The target is a WYL domain-containing protein from Geodermatophilaceae.

Target sequence: MPDMASDLRRIDPPRVVQVQLDDGRWVEGFQDAWVRQSDGSWRASVSYRLDHEWGRGTHLAALPPERVRLAAILDSVKEL

Starting minibinder sequence: MSEEEKKKLLKHEEEYPIRPEIKLKGMTEEEVFEILKKVAKEEEYKEFKKIAEMGAEFDEETGYIEIVIFVKDEKNVEEAWKILKKYIEKYLN

Backbone model:
């Protein structure tokens, strides 16, 4: 499939986002890309960290846009 | 999060660049959590913590789980790995 570059929109350096967990909490993470899915939708490629009693867990996921929000963009809109 | 806080988080990634890993296949996150909790209770783990941090990466798209270490100083990689691998293997059988 020769169009993988058009299906991947990298964000370098990664930007700070909030990611919504399955229990509804919003946690801080980093988005490094948008990835187009086979059904035509876009998902955010994110990493986020959770501290556990044993150490650091880093979670890598492709999430729908409604589970990811940009604190910096929201702050900019609010200021304008 | 401030721009300065973003820079500090990225700098932490650069300060711990060595990430030896063990791949775990066919295990759930809960199973891995239980193993890592036992490892973190070992007395020798206190020596590990002096030179490294333990972590794990959970890839929800592939289902693969990797136990990783974060080592700031390359000279300590072998010692950190020696300690951690011993106890992970103990609890994996």
């Amino acid at each position: 499939m020769p169009d993988m570059a058009s299906d991947l929109r990298r964000i370098d350096p990664p930007r700070v986002v909030q990611v919504q967990l399955d229990d509804g909490r919003w946690v801080e993470g980093f988005q490094d890309a948008w990835v187009r899915q086979s059904d035509g939708s876009w998902r955010a490629s994110v990493s986020y960290r959770l501290d556990h009693e044993w150490g650091r867990g880093t979670h890598l996921a492709a999430l729908p846009p409604e589970r990811v929000r940009l604190a910096a963009i929201l702050d900019s809109v609010k200021e304008l | 999060m401030s721009e300065e806080e973003k820079k500090k988080l990225l700098k932490h990634e650069e300060e711990y660049p060595i990430r030896p890993e063990i791949k775990l296949k066919g295990m759930t996150e809960e199973e891995v959590f239980e193993i890592l909790k036992k490892v973190a209770k070992e007395e020798e783990y206190k020596e590990f913590k002096k030179i490294a941090e333990m972590g794990a990466e959970f890839d929800e798209e592939t289902g693969y789980i990797e136990i990783v270490i974060f080592v700031k100083d390359e000279k300590n990689v072998e010692e950190a790995w020696k300690i951690l691998k011993k106890y992970i293997e103990k609890y994996l059988n």

Every structure here is a computed model of target and binder, and every outcome is a prediction rather than a measurement.

The first mutant combines L36N and F70L. In the starting design, the binder's helical Leu36 rests against the target's Trp54, and its Phe70, on a strand, lies against the target's Arg56. The mutant underperforms in silico, and the start remains the working design. No reliable binding pose emerges. Losing either the nonpolar leucine or the aromatic ring could be responsible.

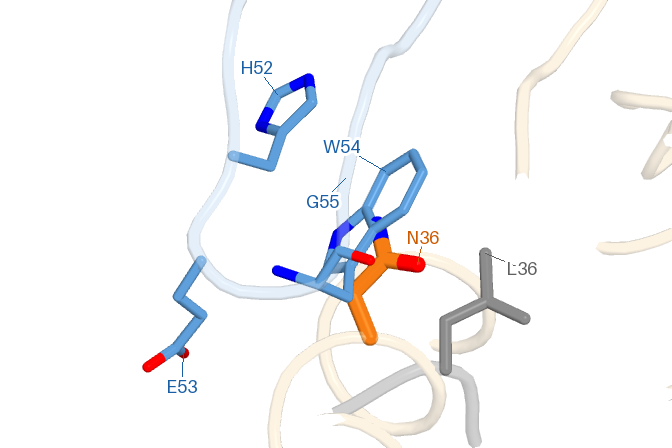
L36N, overlaid on the earlier pose near target His52 to Gly55, with the old side chain gray, the new one orange and target residues blue. These views use one predicted model apiece and draw its polar contacts as dashes; the text counts only contacts that most of the models share.

Next, M1I changes the binder's first residue, which has no steady target contact, while L36I alters the leucine on target Trp54. The predicted effect is strongly negative, and the complex cannot be modelled with confidence. Isoleucine is just as hydrophobic as leucine, but branches nearer the backbone, which may suit both the helix and the tryptophan less well.

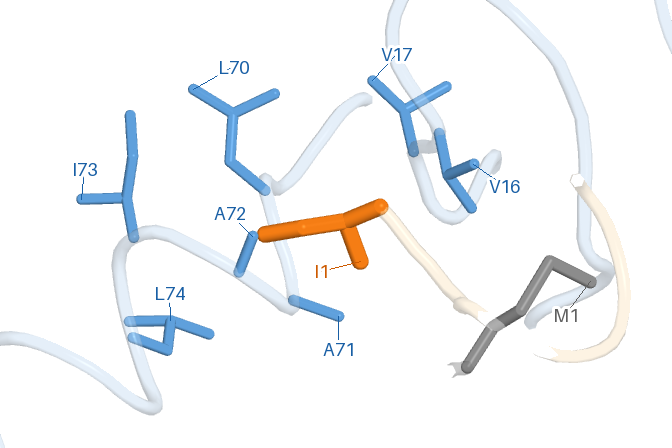
M1I, overlaid on the earlier pose near target Val16, Val17 and Leu70 to Leu74.

D59M replaces a binder strand residue that grazes target Leu60, and F70W enlarges the ring on target Arg56. This mutant is expected to be a weaker binder. Its placement on the target is uncertain, so contacts cannot show which edit is at fault.

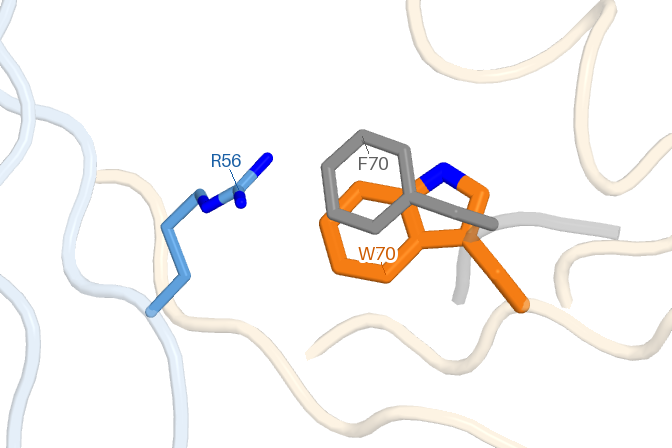
F70W beside target Arg56.

The binder's helical Phe33 leans on target His52 and Trp54, whereas Val77, in another helix, makes no lasting contact. With F33Q and V77A, the mutant outperforms the start in silico and becomes the working design. Gln33 still lies against Trp54 and now hydrogen-bonds to both target residues, while Ala77 stays off the interface. Target Arg56 trades its salt bridge with binder Glu53 for one with Glu15, and binder Glu57 settles against target Leu60. Histidine and tryptophan both carry ring nitrogens, so an amide plausibly suits them, although V77A may also contribute.

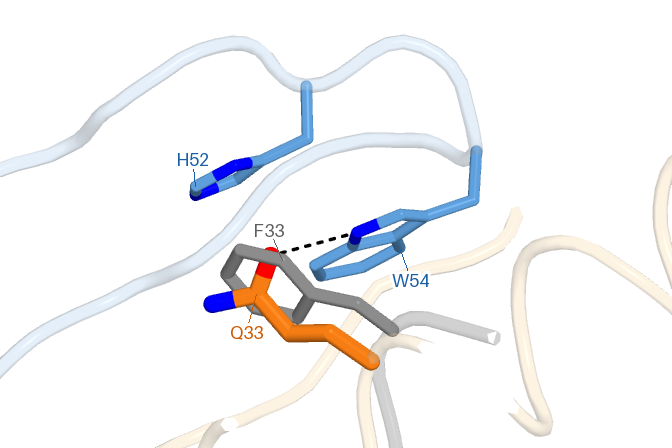
F33Q beside target His52 and Trp54.

In the working design, binder Met1 touches target Pro13, and Leu36 still meets target Trp54. Applying M1A and L36E gives a strongly negative predicted effect, with no dependable pose. A charged carboxylate is probably a poor substitute for leucine against a largely nonpolar ring, though the methionine's contact could matter too.

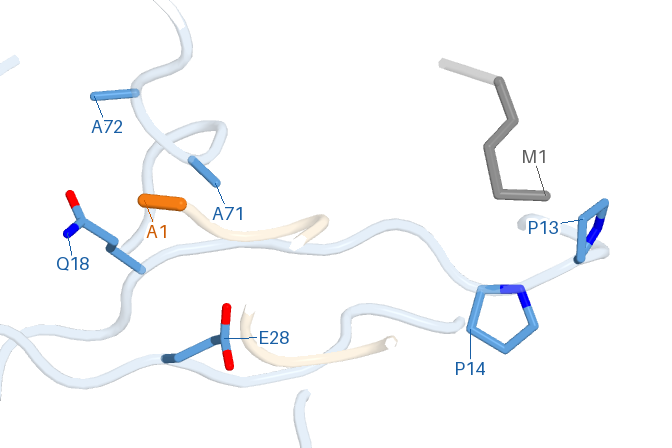
M1A, overlaid on the earlier pose near target Pro13, Pro14, Gln18 and Glu28.

K37Y replaces a helical binder lysine that forms a salt bridge with target Glu53, and E57A shortens the strand residue lying on target Leu60. The prediction is essentially unchanged, so the working design stays. Tyr37 lies against target Glu53 and Trp54, and Ala57 only brushes target Thr58. Either the lost contacts matter little, or the new packing offsets them.

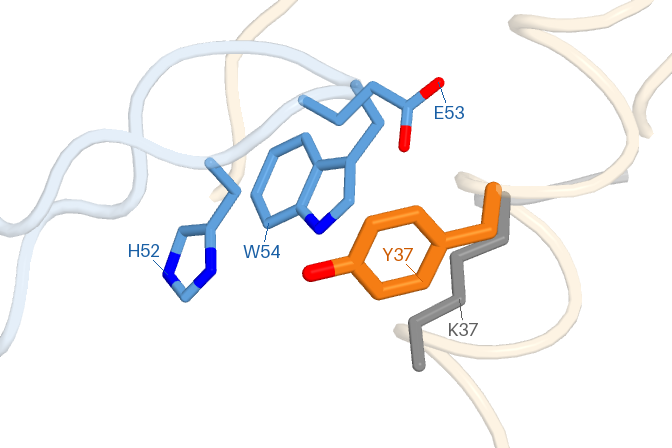
K37Y beside target His52, Glu53 and Trp54.

E57D also shortens the residue on target Leu60, and comes with F70Y, at a ring that now only grazes target Arg56. The mutant is expected to be a stronger binder, and both edits are carried forward. Asp57 makes slight contact with target Thr58, while Tyr70 lies properly against Arg56. Aromatic rings stack well with arginine's flat, charged end, which makes tyrosine the likelier contributor. Since the leucine and tryptophan mutants fared worse, the ring's particular size and shape may matter.

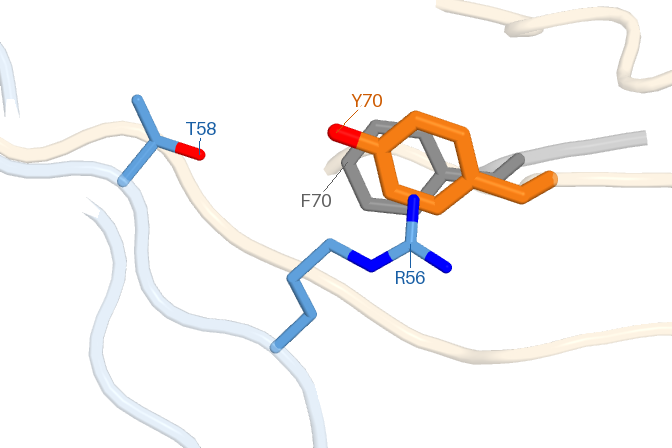
F70Y beside target Arg56 and Thr58.

E29A trims a helical binder residue that skims target His59, and L36I again changes the leucine on target Trp54. This mutant underperforms badly in silico and yields no trustworthy pose. L36I has now fared poorly with two different partners, which points toward a need for leucine's shape.

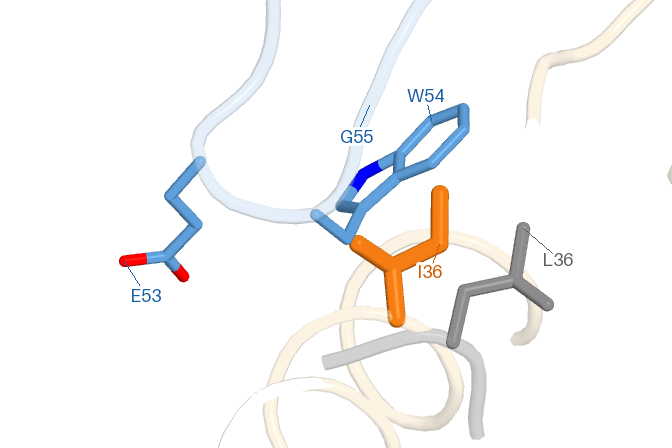
L36I, overlaid on the earlier pose near target Glu53, Trp54 and Gly55.

Binder Ala56 touches target Trp54 and makes backbone hydrogen bonds with target Arg56 and Thr58, pairing a binder strand with a target strand. Its neighbour Asp57 just reaches Thr58. For A56P with D57I, the predicted effect is strongly negative. Ile57 gains contact with target Leu60, but Pro56 loses the backbone bond to Arg56. The Glu15 salt bridge also goes, as do the contacts of binder Tyr45 and the Met54 side chain with Trp54. Proline has no backbone NH to donate, so it probably disrupts the pairing and loosens its surroundings.

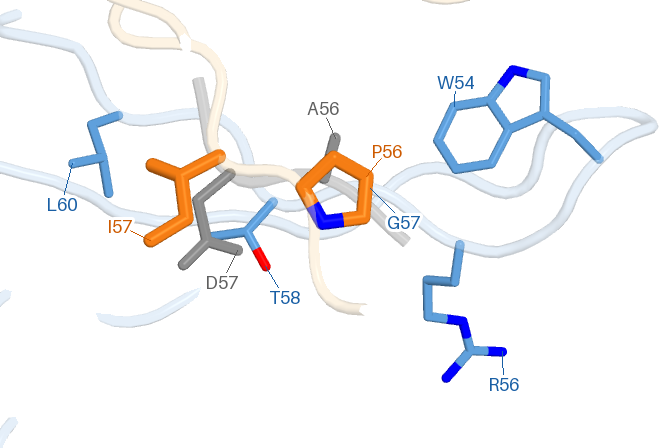
A56P and D57I beside target Trp54, Arg56, Thr58 and Leu60.

P17K changes a binder strand residue with no steady target contact, and E29K reverses the charge that skims target His59. The mutant outperforms the working design in silico and takes its place. Neither lysine adds a firm contact. Elsewhere, binder Glu53 regains its salt bridge with target Arg56, and Glu60 takes over from Asp59 in packing against target Leu60. The benefit may be indirect, as the edited residues' own contacts do not explain it.

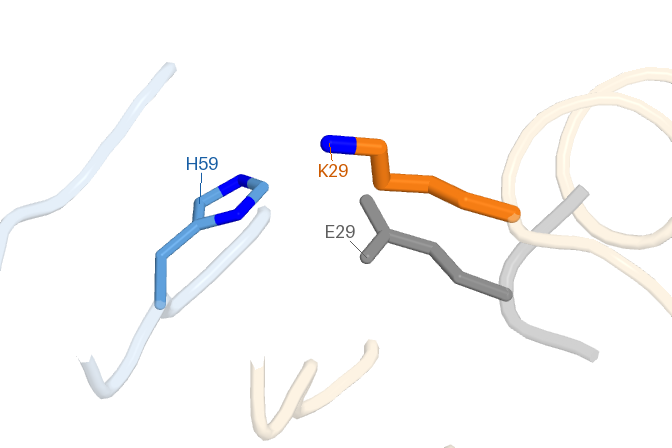
E29K beside target His59.

The next mutant pairs E15K, at a binder loop residue salt-bridged to target Arg56, with K37S, at a lysine now only brushing target Glu53 and Trp54. It is expected to be a much weaker binder, and no convincing pose is found. The likelier cause is the charge reversal, which would turn attraction to the arginine into repulsion.

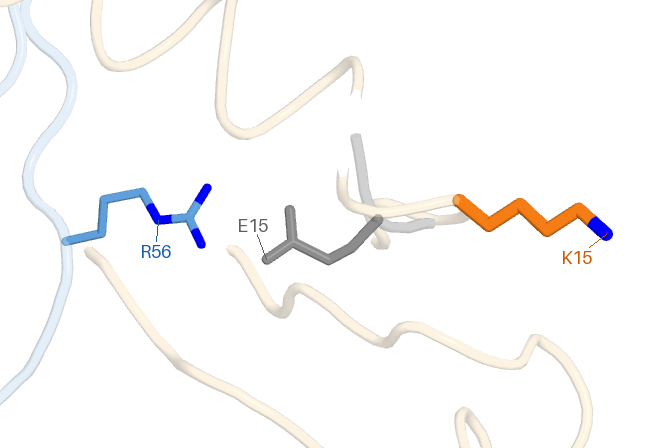
E15K, overlaid on the earlier pose near target Arg56.

D57K and F58V both fall in the binder's pairing strand. Asp57 grazes target Thr58, while Phe58 lies against target Trp54 and His59 and makes backbone bonds to Thr58 and Leu60. In silico, the mutant underperforms by a wide margin. Lys57 remains marginal, and Val58 keeps the backbone bonds and His59 but loses Trp54. Binder Tyr70 leaves target Arg56 to hydrogen-bond with Thr58, and binder Leu9 and His12 meet target Phe30. These gains apparently cannot compensate, perhaps because valine is too short to reach the tryptophan.

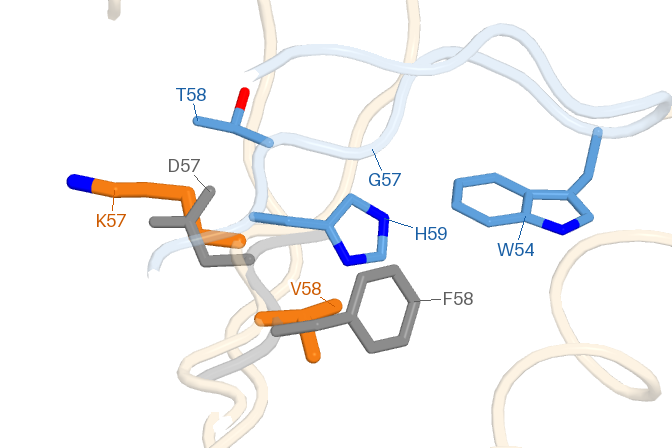
F58V and D57K beside target Trp54, Gly57, Thr58 and His59.

K29R alters the binder residue skimming target His59, and E53S removes a strand glutamate that both lies against and ion-pairs with target Arg56. The predicted effect is negative and large. Arg29 stays peripheral, and Ser53 scarcely reaches the arginine. Binder Gln33 and Phe58 pick up target His52 and Gly57, respectively, but Glu60 loses its hydrogen bond to His59 and its packing on target Leu60. Serine's lack of both charge and reach is a plausible cause.

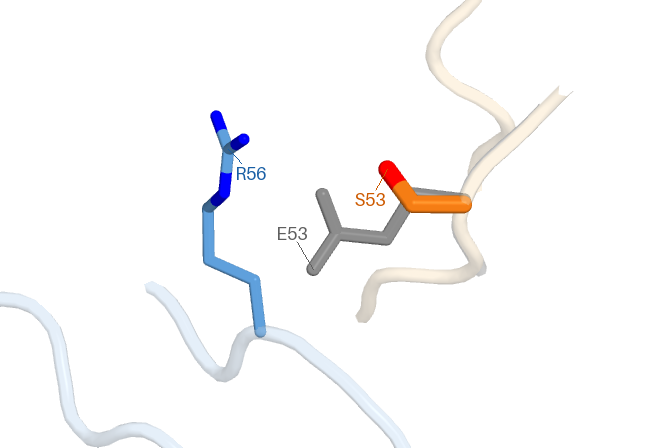
E53S beside target Arg56.

E15Y and E60L replace two binder loop glutamates. Glu15 pairs with target Arg56. Glu60 hydrogen-bonds to target His59 and the backbone of Leu60, and rests on Leu60 and Ala61. A weaker binder is expected. The pose shifts, leaving Tyr15 lightly touching target Leu60 and Ala61, and the new leucine without any steady contact. Both glutamates may help hold the binder in position.

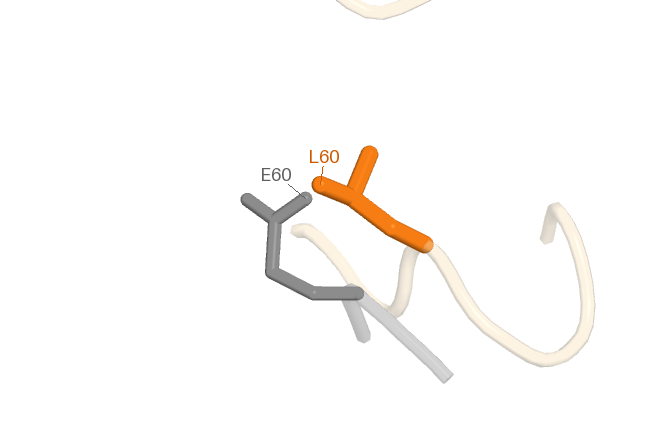
E60L, with the old binder overlaid on the new pose and no target residue near enough to draw.

K29N changes the lysine near target His59, while G55W adds bulk at a binder strand glycine that grazes target Trp54 and Arg56. The mutant underperforms severely in silico. Asn29 has no lasting contact, but Trp55 lies against target Arg49 and Arg56, and binder Asp57 hydrogen-bonds to target Thr58. Meanwhile, Arg56 loses binder Glu15 and Tyr70, and Gln33 loses its hydrogen bond to Trp54. The large ring seems to displace more useful partners.

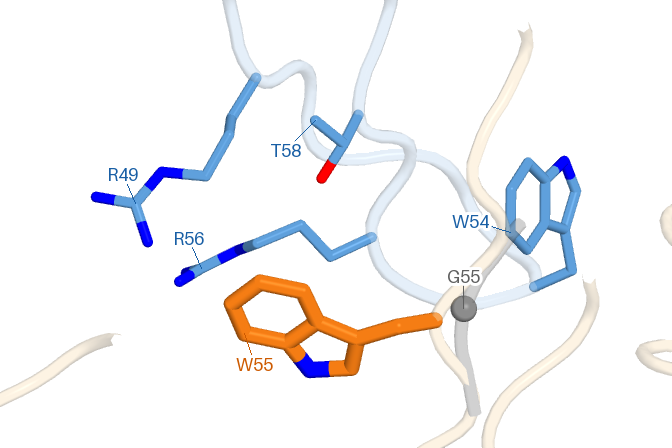
G55W beside target Arg49, Trp54, Arg56 and Thr58.

M54F and F58V alter two binder strand residues that flank target Trp54. Met54 also makes a backbone bond to target Arg56, and Phe58 touches His59 and pairs with Thr58 and Leu60. The predicted effect is strongly negative, with no credible pose. This second poor result with F58V supports a role for the ring, though a rigid phenylalanine at position 54 may also fit badly.

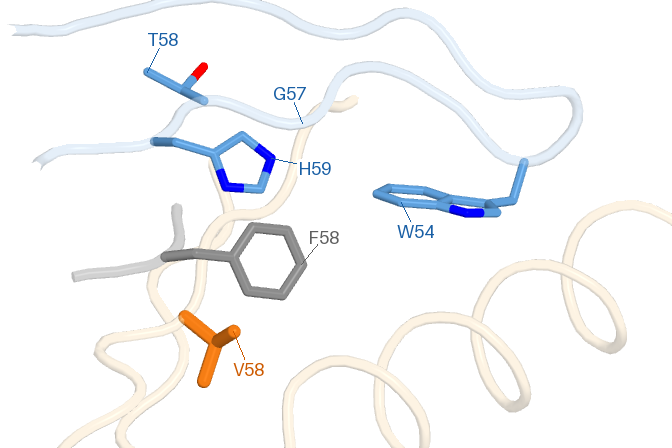
F58V, overlaid on the earlier pose near target Trp54, Gly57, Thr58 and His59.

The best design overall carries P17K, E29K, F33Q, E57D, F70Y and V77A. It is expected to be a much stronger binder than the start, and its interface is modelled with confidence.

Final sequence: MSEEEKKKLLKHEEEYKIRPEIKLKGMTKEEVQEILKKVAKEEEYKEFKKIAEMGADFDEETGYIEIVIYVKDEKNAEEAWKILKKYIEKYLN

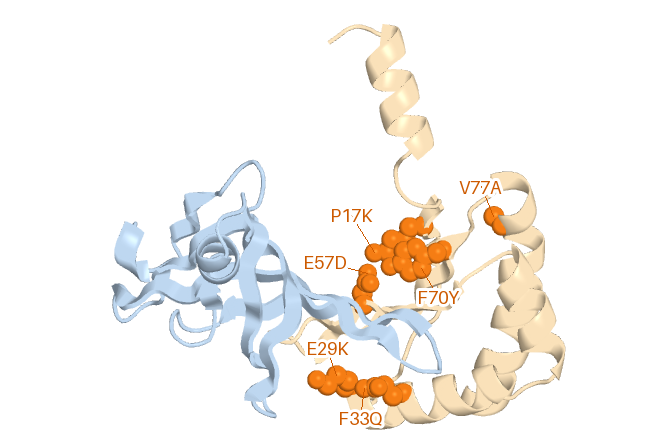
The final complex, with the target pale blue, the binder pale orange and side chains that differ from the start as orange spheres.

The predictions favor a binder that lays a strand along target Arg56 to Leu60, with backbone hydrogen bonds from binder positions 54, 56, 58 and 60. Target Trp54 wants a mostly nonpolar cradle, formed by binder Leu36, Ala40, Met54, Ala56 and Phe58, with hydrogen bonds from Gln33 and, to its backbone, from Tyr45. Target Arg56 is best served by acidic side chains at binder positions 15 and 53 and a tyrosine at 70. At the strand's far end, binder Glu60 and Glu61 cover target His59 to Ala62.

Because edits came in pairs, individual preferences remain inferences. The predictions argue against replacing binder Leu36, even with isoleucine, shrinking Phe58, placing proline at 56 or bulk at 55, and removing the negative charges around target Arg56. Added contacts do not appear to pay when they come at the expense of those with target Trp54 and Arg56.